Designing a nanobody against a YhbY family RNA-binding protein

How can a binder grip a surface where charged side chains crowd around a few hydrophobic ones? Burying a nonpolar group is usually favorable, but stripping water from a charge is costly unless a partner compensates. This site, on a YhbY family RNA-binding protein from Thermosphaera aggregans, poses that problem with glutamate-rich helices and their neighboring loops. All structures and binding outcomes here are predictions, with no affinity measurements behind them.

Target sequence: MDEEVRGEDFRERLKERRRGKVDIRIGKKGVTESLLEEVRRRLEKQGVVKVKVLKSARAEPGFNREEFAEEVARAVGGVLREVKGYTFIIVKKDR

Starting nanobody: QVQLVESGGGLVQPGRSLRLSCAASGYGTSDYGKAWYRQAPGKQRELVASISSSGSTNYADSVKGRFTISRDNGKNTVYLQMNSLKPEDTAVYYCNVHYFAYWGQGTQVTVSS

The predicted pose of the binder on its target:
Amino acid sequence: MDEEVRGEDFRERLKERRRGKVDIRIGKKGVTESLLEEVRRRLEKQGVVKVKVLKSARAEPGFNREEFAEEVARAVGGVLREVKGYTFIIVKKDR
Amino acid sequence: QVQLVESGGGLVQPGRSLRLSCAASGYGTSDYGKAWYRQAPGKQRELVASISSSGSTNYADSVKGRFTISRDNGKNTVYLQMNSLKPEDTAVYYCNVHYFAYWGQGTQVTVSS
Repeated sequence: MDEEVRGEDFRERLKERRRGKVDIRIGKKGVTESLLEEVRRRLEKQGVVKVKVLKSARAEPGFNREEFAEEVARAVGGVLREVKGYTFIIVKKDR
Repeated sequence: QVQLVESGGGLVQPGRSLRLSCAASGYGTSDYGKAWYRQAPGKQRELVASISSSGSTNYADSVKGRFTISRDNGKNTVYLQMNSLKPEDTAVYYCNVHYFAYWGQGTQVTVSS
């Protein structure tokens, strides 16, 4: 029962992010330690976090959105669930 | 806290080689991608070479075939081997945890006849 309720809560939170809810925006300061800590905190609390990469964080020629998302997901110990445009969703590892 | 310390810069003649080192410390940094950037006087900082967490490398066109990025995860160190140096390679070279806001203080490379 407790696992089933948590699974439904997770699915609803994921659905909200797929509909457009953004938790964290990465701007000109880039990916700082405080940003990574915030991603970790949200991931622990809610099991899912959606991140948007603003233009000021992706101006470098040849910016690789998929590699960026993979590097962030790895840094916070999460699993990259999807990359869509300049947004991505990370979920908590199942343990 | 993340620290990046570059070394190996100096003054060299055109055609010579230098090897830059970047020692990283701090939680989890051995798993992160790394990059070398450079900034010449009056110019914007530019990506020179990067190596991803999976080992994939990328190079600026101006250095392809001359520079090689490599890493030793056991020592948490990233290298930039710079061969066939040219005056236009003169710059301050910075180590970076790629895509992230972790930067070293930089090391000067001057290529002059």

Numbering runs sequentially along each chain rather than by an antibody scheme. Replacements are always in the binder, and each variant is built on, and compared with, the best design so far.

Variant 1. A101→I enlarges a CDR3 residue that rests on target T32 and forms a backbone hydrogen bond with target V31. Computed binding goes down. Isoleucine touches both residues but loses the bond, suggesting that extra bulk cannot make up for backbone pairing.

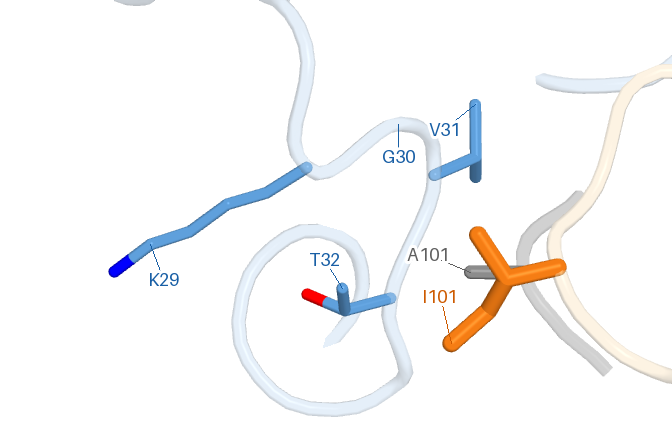
A101→I beside target V31 and T32, with the old side chain gray, the new one orange and the target blue. The close-ups each come from a single predicted structure, whose polar contacts are dashed; only those that persist from model to model count as bonds in the text.

Variant 2. H98→R + A101→G changes a CDR3 histidine that grazes target E60 and E67, and the alanine paired with target V31. This variant scores below the starting design. R98 gains a salt bridge to target E67 and a hydrogen bond to the target G62 backbone, but G101 has no lasting contact. Glycine's flexibility may loosen the loop enough to outweigh those gains.

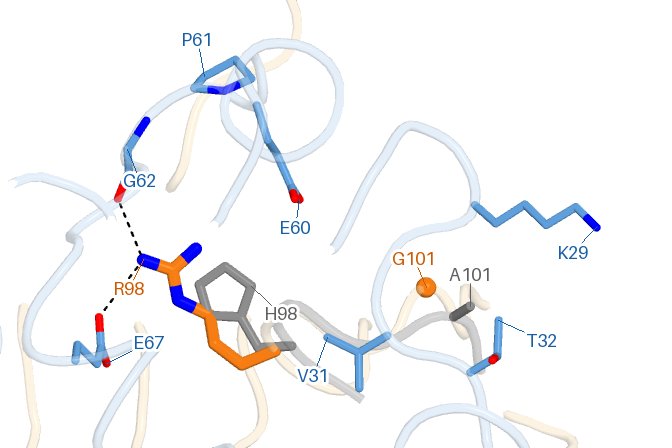
H98→R + A101→G with target V31, T32, E60, G62 and E67.

Variant 3. G33→P + Y102→N alters a CDR1 glycine that skims target E71 and a CDR3 tyrosine lying against target E33. Predicted binding is weaker. Proline packs against target E71, but asparagine makes little contact, and binder S53 loses its hydrogen bonds to that glutamate. Either replacement could be responsible.

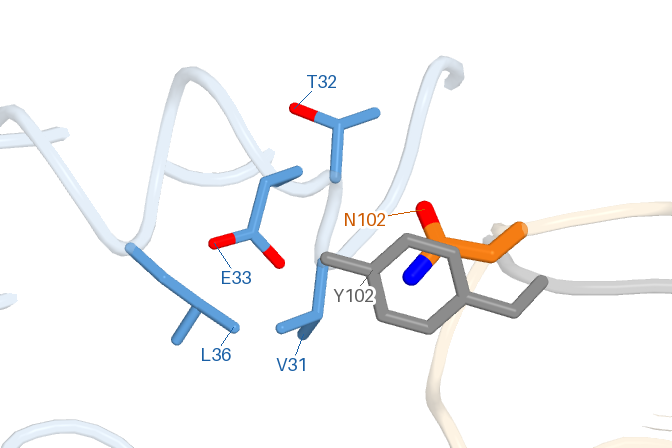
Y102→N near target T32, E33 and L36.

Variant 4. A101→D puts a charge on the residue touching target V31 and T32. The calculation favors it, and it becomes the best design so far. Aspartate keeps both contacts, while binder Y99 adds backbone pairing with target V31 and framework L47 meets target E60. D101 forms no salt bridge, so the benefit may come from how the loop sits.

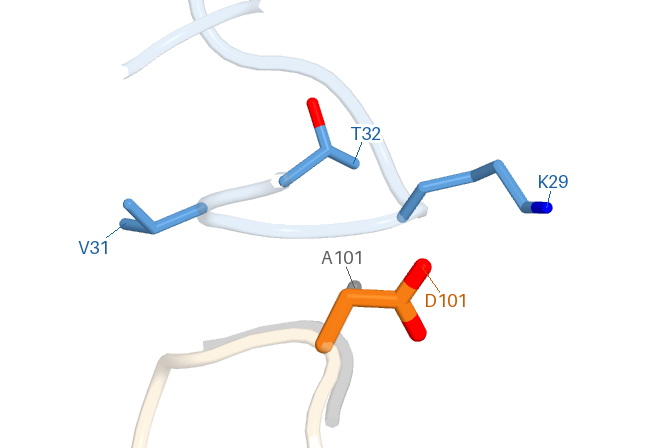
A101→D beside target K29, V31 and T32.

Variant 5. Y32→D + S52→A replaces a CDR1 tyrosine resting on target A75 and a CDR2 serine against target E67. Computed binding is about the same, and neither is kept. Alanine preserves the serine's packing, while aspartate only brushes target E71 and R74. The tyrosine's contact seems dispensable here.

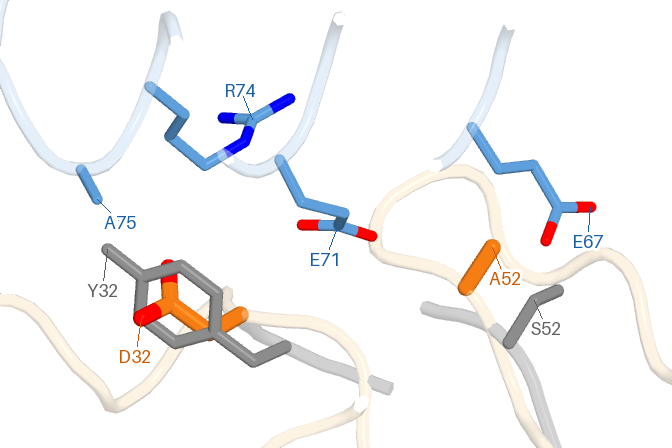
Y32→D + S52→A with target E67, E71, R74 and A75.

Variant 6. S54→K + H98→R changes a CDR2 serine without a steady contact and the histidine, now hydrogen-bonded to target E60. The result is a better predicted binder, and both replacements carry forward. K54 forms a salt bridge with target E70, while R98 forms one with target E60 and bonds to the target G62 backbone. Binder Y32 also settles more fully against the helix. Positive charges plausibly suit this acidic surface, although their separate contributions are unknown.

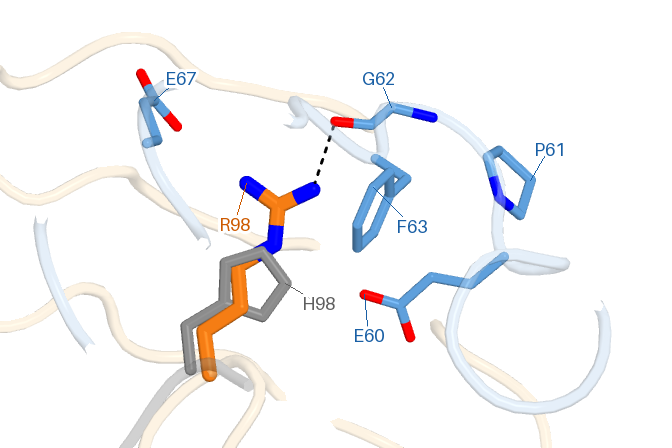
H98→R near target E60, G62 and E67.

Variant 7. F100→H + D101→E alters the CDR3 phenylalanine nestled among target V31, L36, E71 and A75, and the aspartate paired with target V31. Predicted binding is far weaker. Glutamate retains the backbone pairing, but histidine touches only target V31. The likely cost is a smaller, polar ring leaving a largely hydrophobic patch poorly covered.

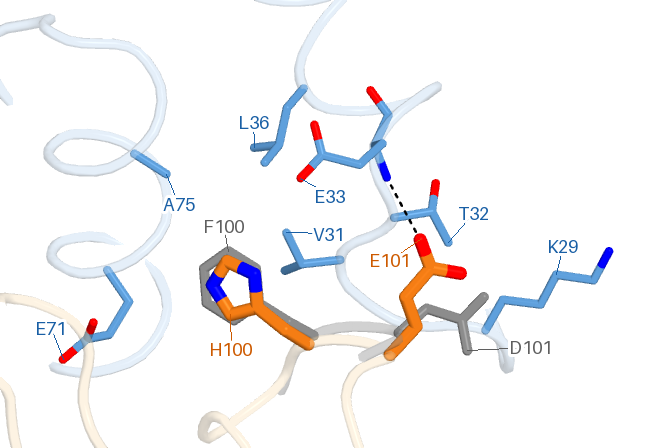
F100→H + D101→E with target V31, T32, L36, E71 and A75.

Variant 8. Y99→R replaces a CDR3 ring that lies against target F63, E67 and F68, in a residue that also bonds to the backbone at target V31 and N64. Computed binding drops sharply. Arginine still touches both phenylalanines and gains a salt bridge to target E60, but its N64 bond and E67 packing are gone, as is the hydrogen bond from binder Y37 to target E60. Charge pairing appears a poor substitute for the tyrosine's fit.

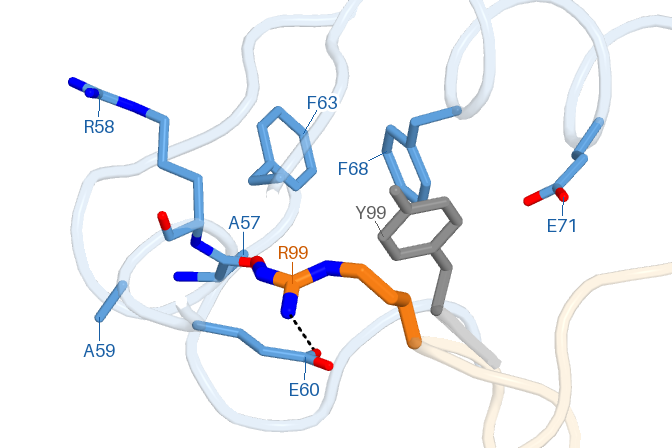
Y99→R among target E60, F63 and F68.

Variant 9. S52→T + D101→N changes a serine scarcely touching target E67 and the aspartate against target V31 and T32. The pair is disfavored by the calculation. Threonine packs against target E67, and asparagine keeps the backbone pairing and bonds to the target K29 backbone. However, binder D31 and Y32 lose their contacts with target R74, so a shift in CDR1 may offset the gains.

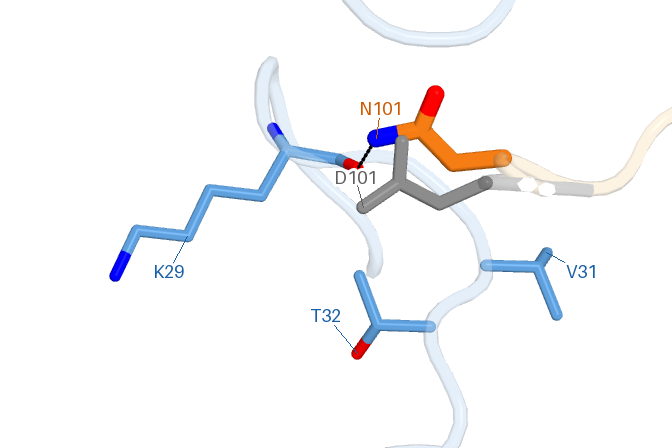
D101→N beside target K29, V31 and T32.

Variant 10. Y99→R + Y102→F replaces the ring against target F63 and F68 and removes the hydroxyl from a tyrosine now hydrogen-bonded to target E33. It scores far below the best design so far. F102 rests on target L36, and R99 behaves as in variant 8. Since Y99→R alone causes a large predicted loss, it probably accounts for much of this one.

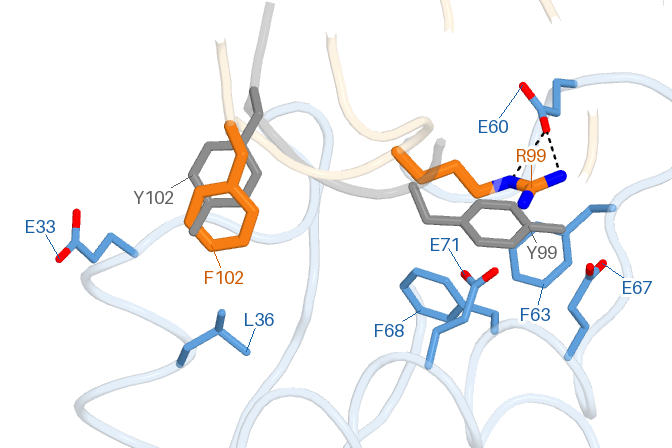
Y99→R + Y102→F with target E33, L36, E60, F63 and F68.

Variant 11. R98→N + Y102→K changes the arginine engaging target E60 and G62 and the tyrosine bonded to target E33. This is a much poorer predicted binder. Asparagine merely grazes target E71, and lysine finds no steady partner despite the nearby acid. Losing polar anchors on both sides of the CDR3 aromatic pair is a plausible cause.

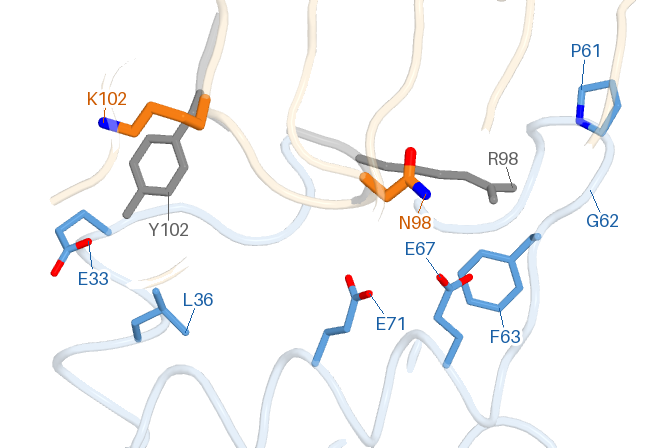
R98→N + Y102→K with target E33, G62, E67 and E71.

Variant 12. T29→V + D101→N combines a CDR1 position lacking steady contact with the aspartate against target V31 and T32. Computed binding falls. Valine makes no lasting contact and asparagine keeps the aspartate's, while binder D31 loses its bond to target R74. The shared decline with variant 9 hints that aspartate is preferable at 101, but neither variant isolates it.

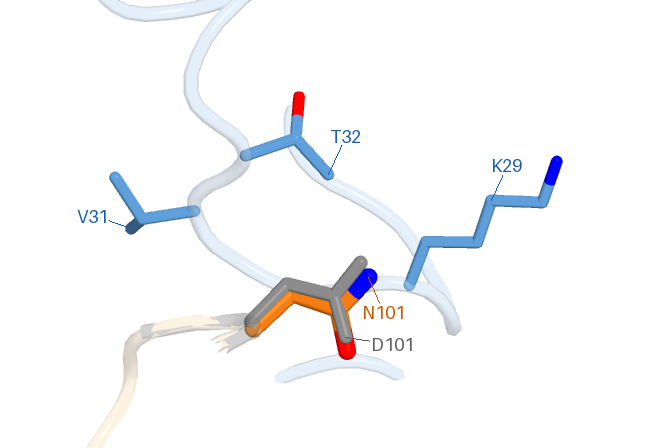
D101→N against target V31 and T32.

Variant 13. D31→W + Y102→R replaces a CDR1 aspartate whose backbone bonds to target R74, and the tyrosine bonded to target E33. Predicted binding weakens. Tryptophan lies against target R74 without the backbone bond, and arginine forms a salt bridge with target E33. These new contacts may not repay the hydrogen bonds given up, including that from binder R98 to target G62.

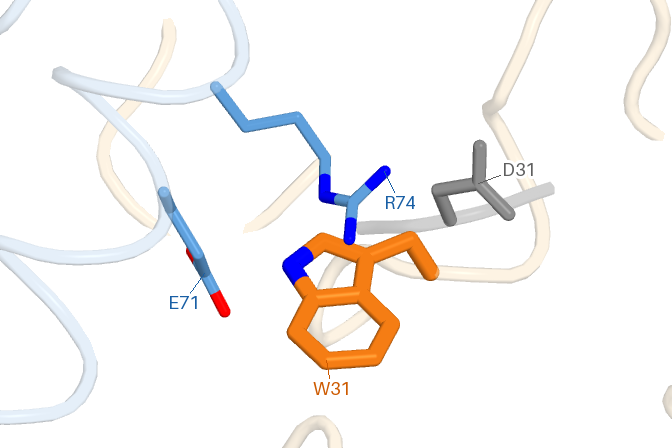
D31→W near target E71 and R74.

Variant 14. G28→D + D31→G changes a CDR1 glycine with no steady contact and the aspartate bonded through its backbone to target R74. This variant scores above the best design so far and takes its place. G31 keeps the bond, D28 has no steady partner, and the backbone of binder G33 now bonds to target E71. R98 lets go of target E60 and G62, though it has a salt bridge to target E67. Moving the acid and the glycine may help CDR1 settle against the helix.

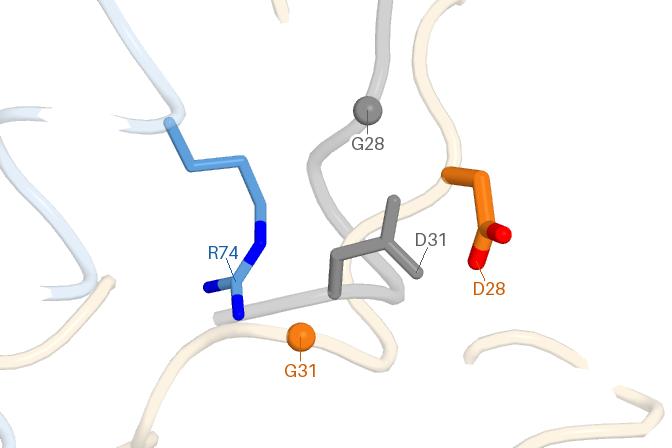
G28→D + D31→G near target R74.

Variant 15. Y32→L + G33→D alters the tyrosine spanning target E71, R74 and A75, and the glycine bonded to target E71. The calculation strongly disfavors it. Leucine touches only target E71, while D33 sits close to target E67 and E71, and binder R98 loses its bridge to E67. Repulsion between carboxylates is a likely cause.

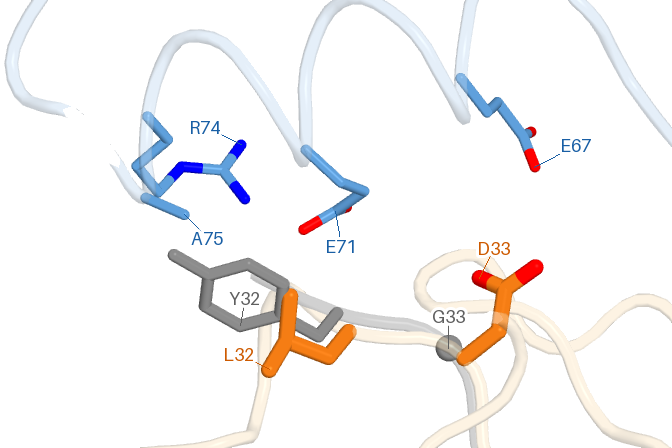
Y32→L + G33→D with target E67, E71, R74 and A75.

Variant 16. Y32→N alone replaces that tyrosine, which also bonds to the target A75 backbone. Predicted binding is essentially unchanged, and tyrosine stays. Asparagine makes only glancing contact with target E71 and R74, so the ring seems to contribute less than its contacts suggest. This points toward G33→D as the main trouble in variant 15.

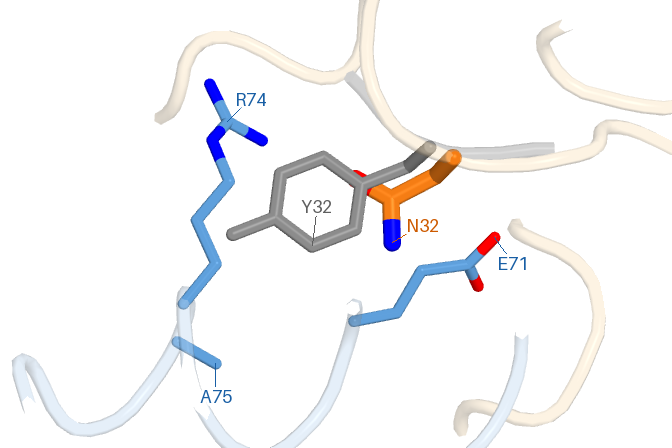
Y32→N beside target E71, R74 and A75.

Variant 17. G31→R adds a long, positive side chain where the backbone bonds to target R74. It scores about level with the best design so far and is not kept. Arginine preserves the bond and lies against target R74, where packing and like-charge repulsion may cancel.

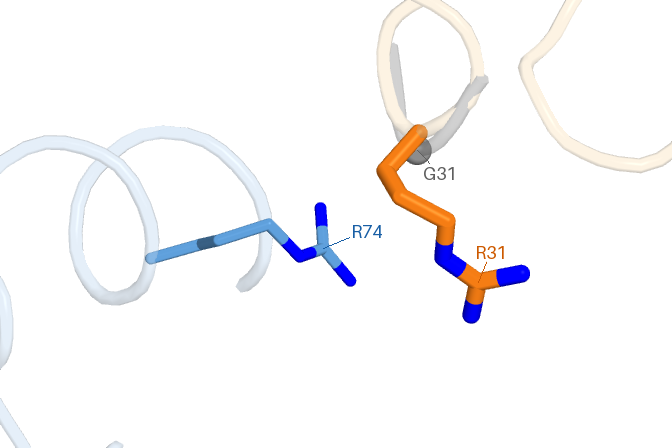
G31→R next to target R74.

Variant 18. F100→R replaces the ring among target V31, L36, E71 and A75. Computed binding goes down steeply. Arginine abandons that patch for a salt bridge with target E33. As with histidine in variant 7, a polar side chain seems unable to supply the phenylalanine's hydrophobic packing.

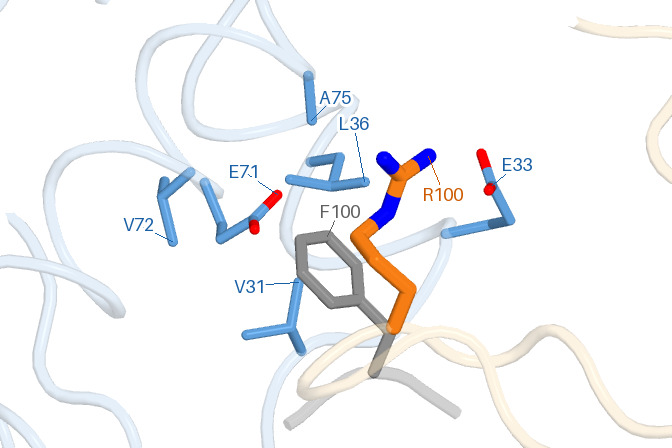
F100→R with target V31, E33, L36, E71 and A75.

The best design overall is variant 14, which carries G28→D + D31→G + S54→K + H98→R + A101→D. Its predicted binding is far stronger than the starting design's, and its interface is modelled with confidence.

Final nanobody: QVQLVESGGGLVQPGRSLRLSCAASGYDTSGYGKAWYRQAPGKQRELVASISSKGSTNYADSVKGRFTISRDNGKNTVYLQMNSLKPEDTAVYYCNVRYFDYWGQGTQVTVSS

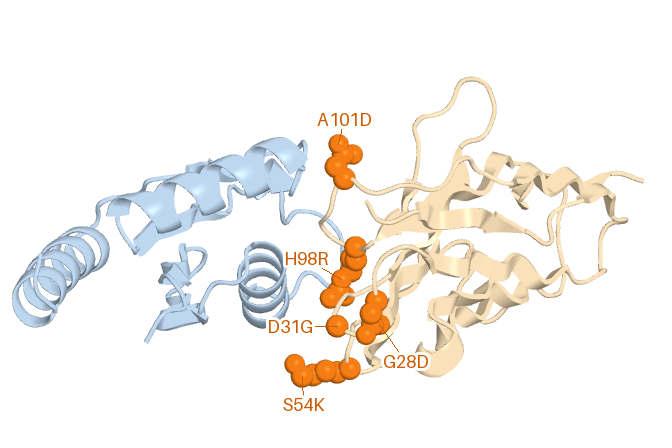
The final complex, with the target pale blue, the binder pale orange and the side chains that differ from the start as orange spheres.

The predictions favor an aromatic center in CDR3: binder Y99 against target F63 and F68, and binder F100 against target V31, L36 and A75. Beside it, they favor backbone pairing with target V31, with aspartate the best residue tried at binder position 101. Around the edge, binder R98 supplies positive charge to target E67, while binder Y37 and Y102 hydrogen-bond to target E60 and E33. Binder K54 arrives in a favored pair, but its salt bridge is not among the final contacts.

In CDR1, the favored design bonds to target R74 and E71 through the backbones of binder G31 and G33, and positions 31 and 32 tolerate some very different side chains. The predictions argue against an acid at binder position 33, against replacements that break backbone pairing at 101, and above all against trading either central aromatic ring for a salt bridge.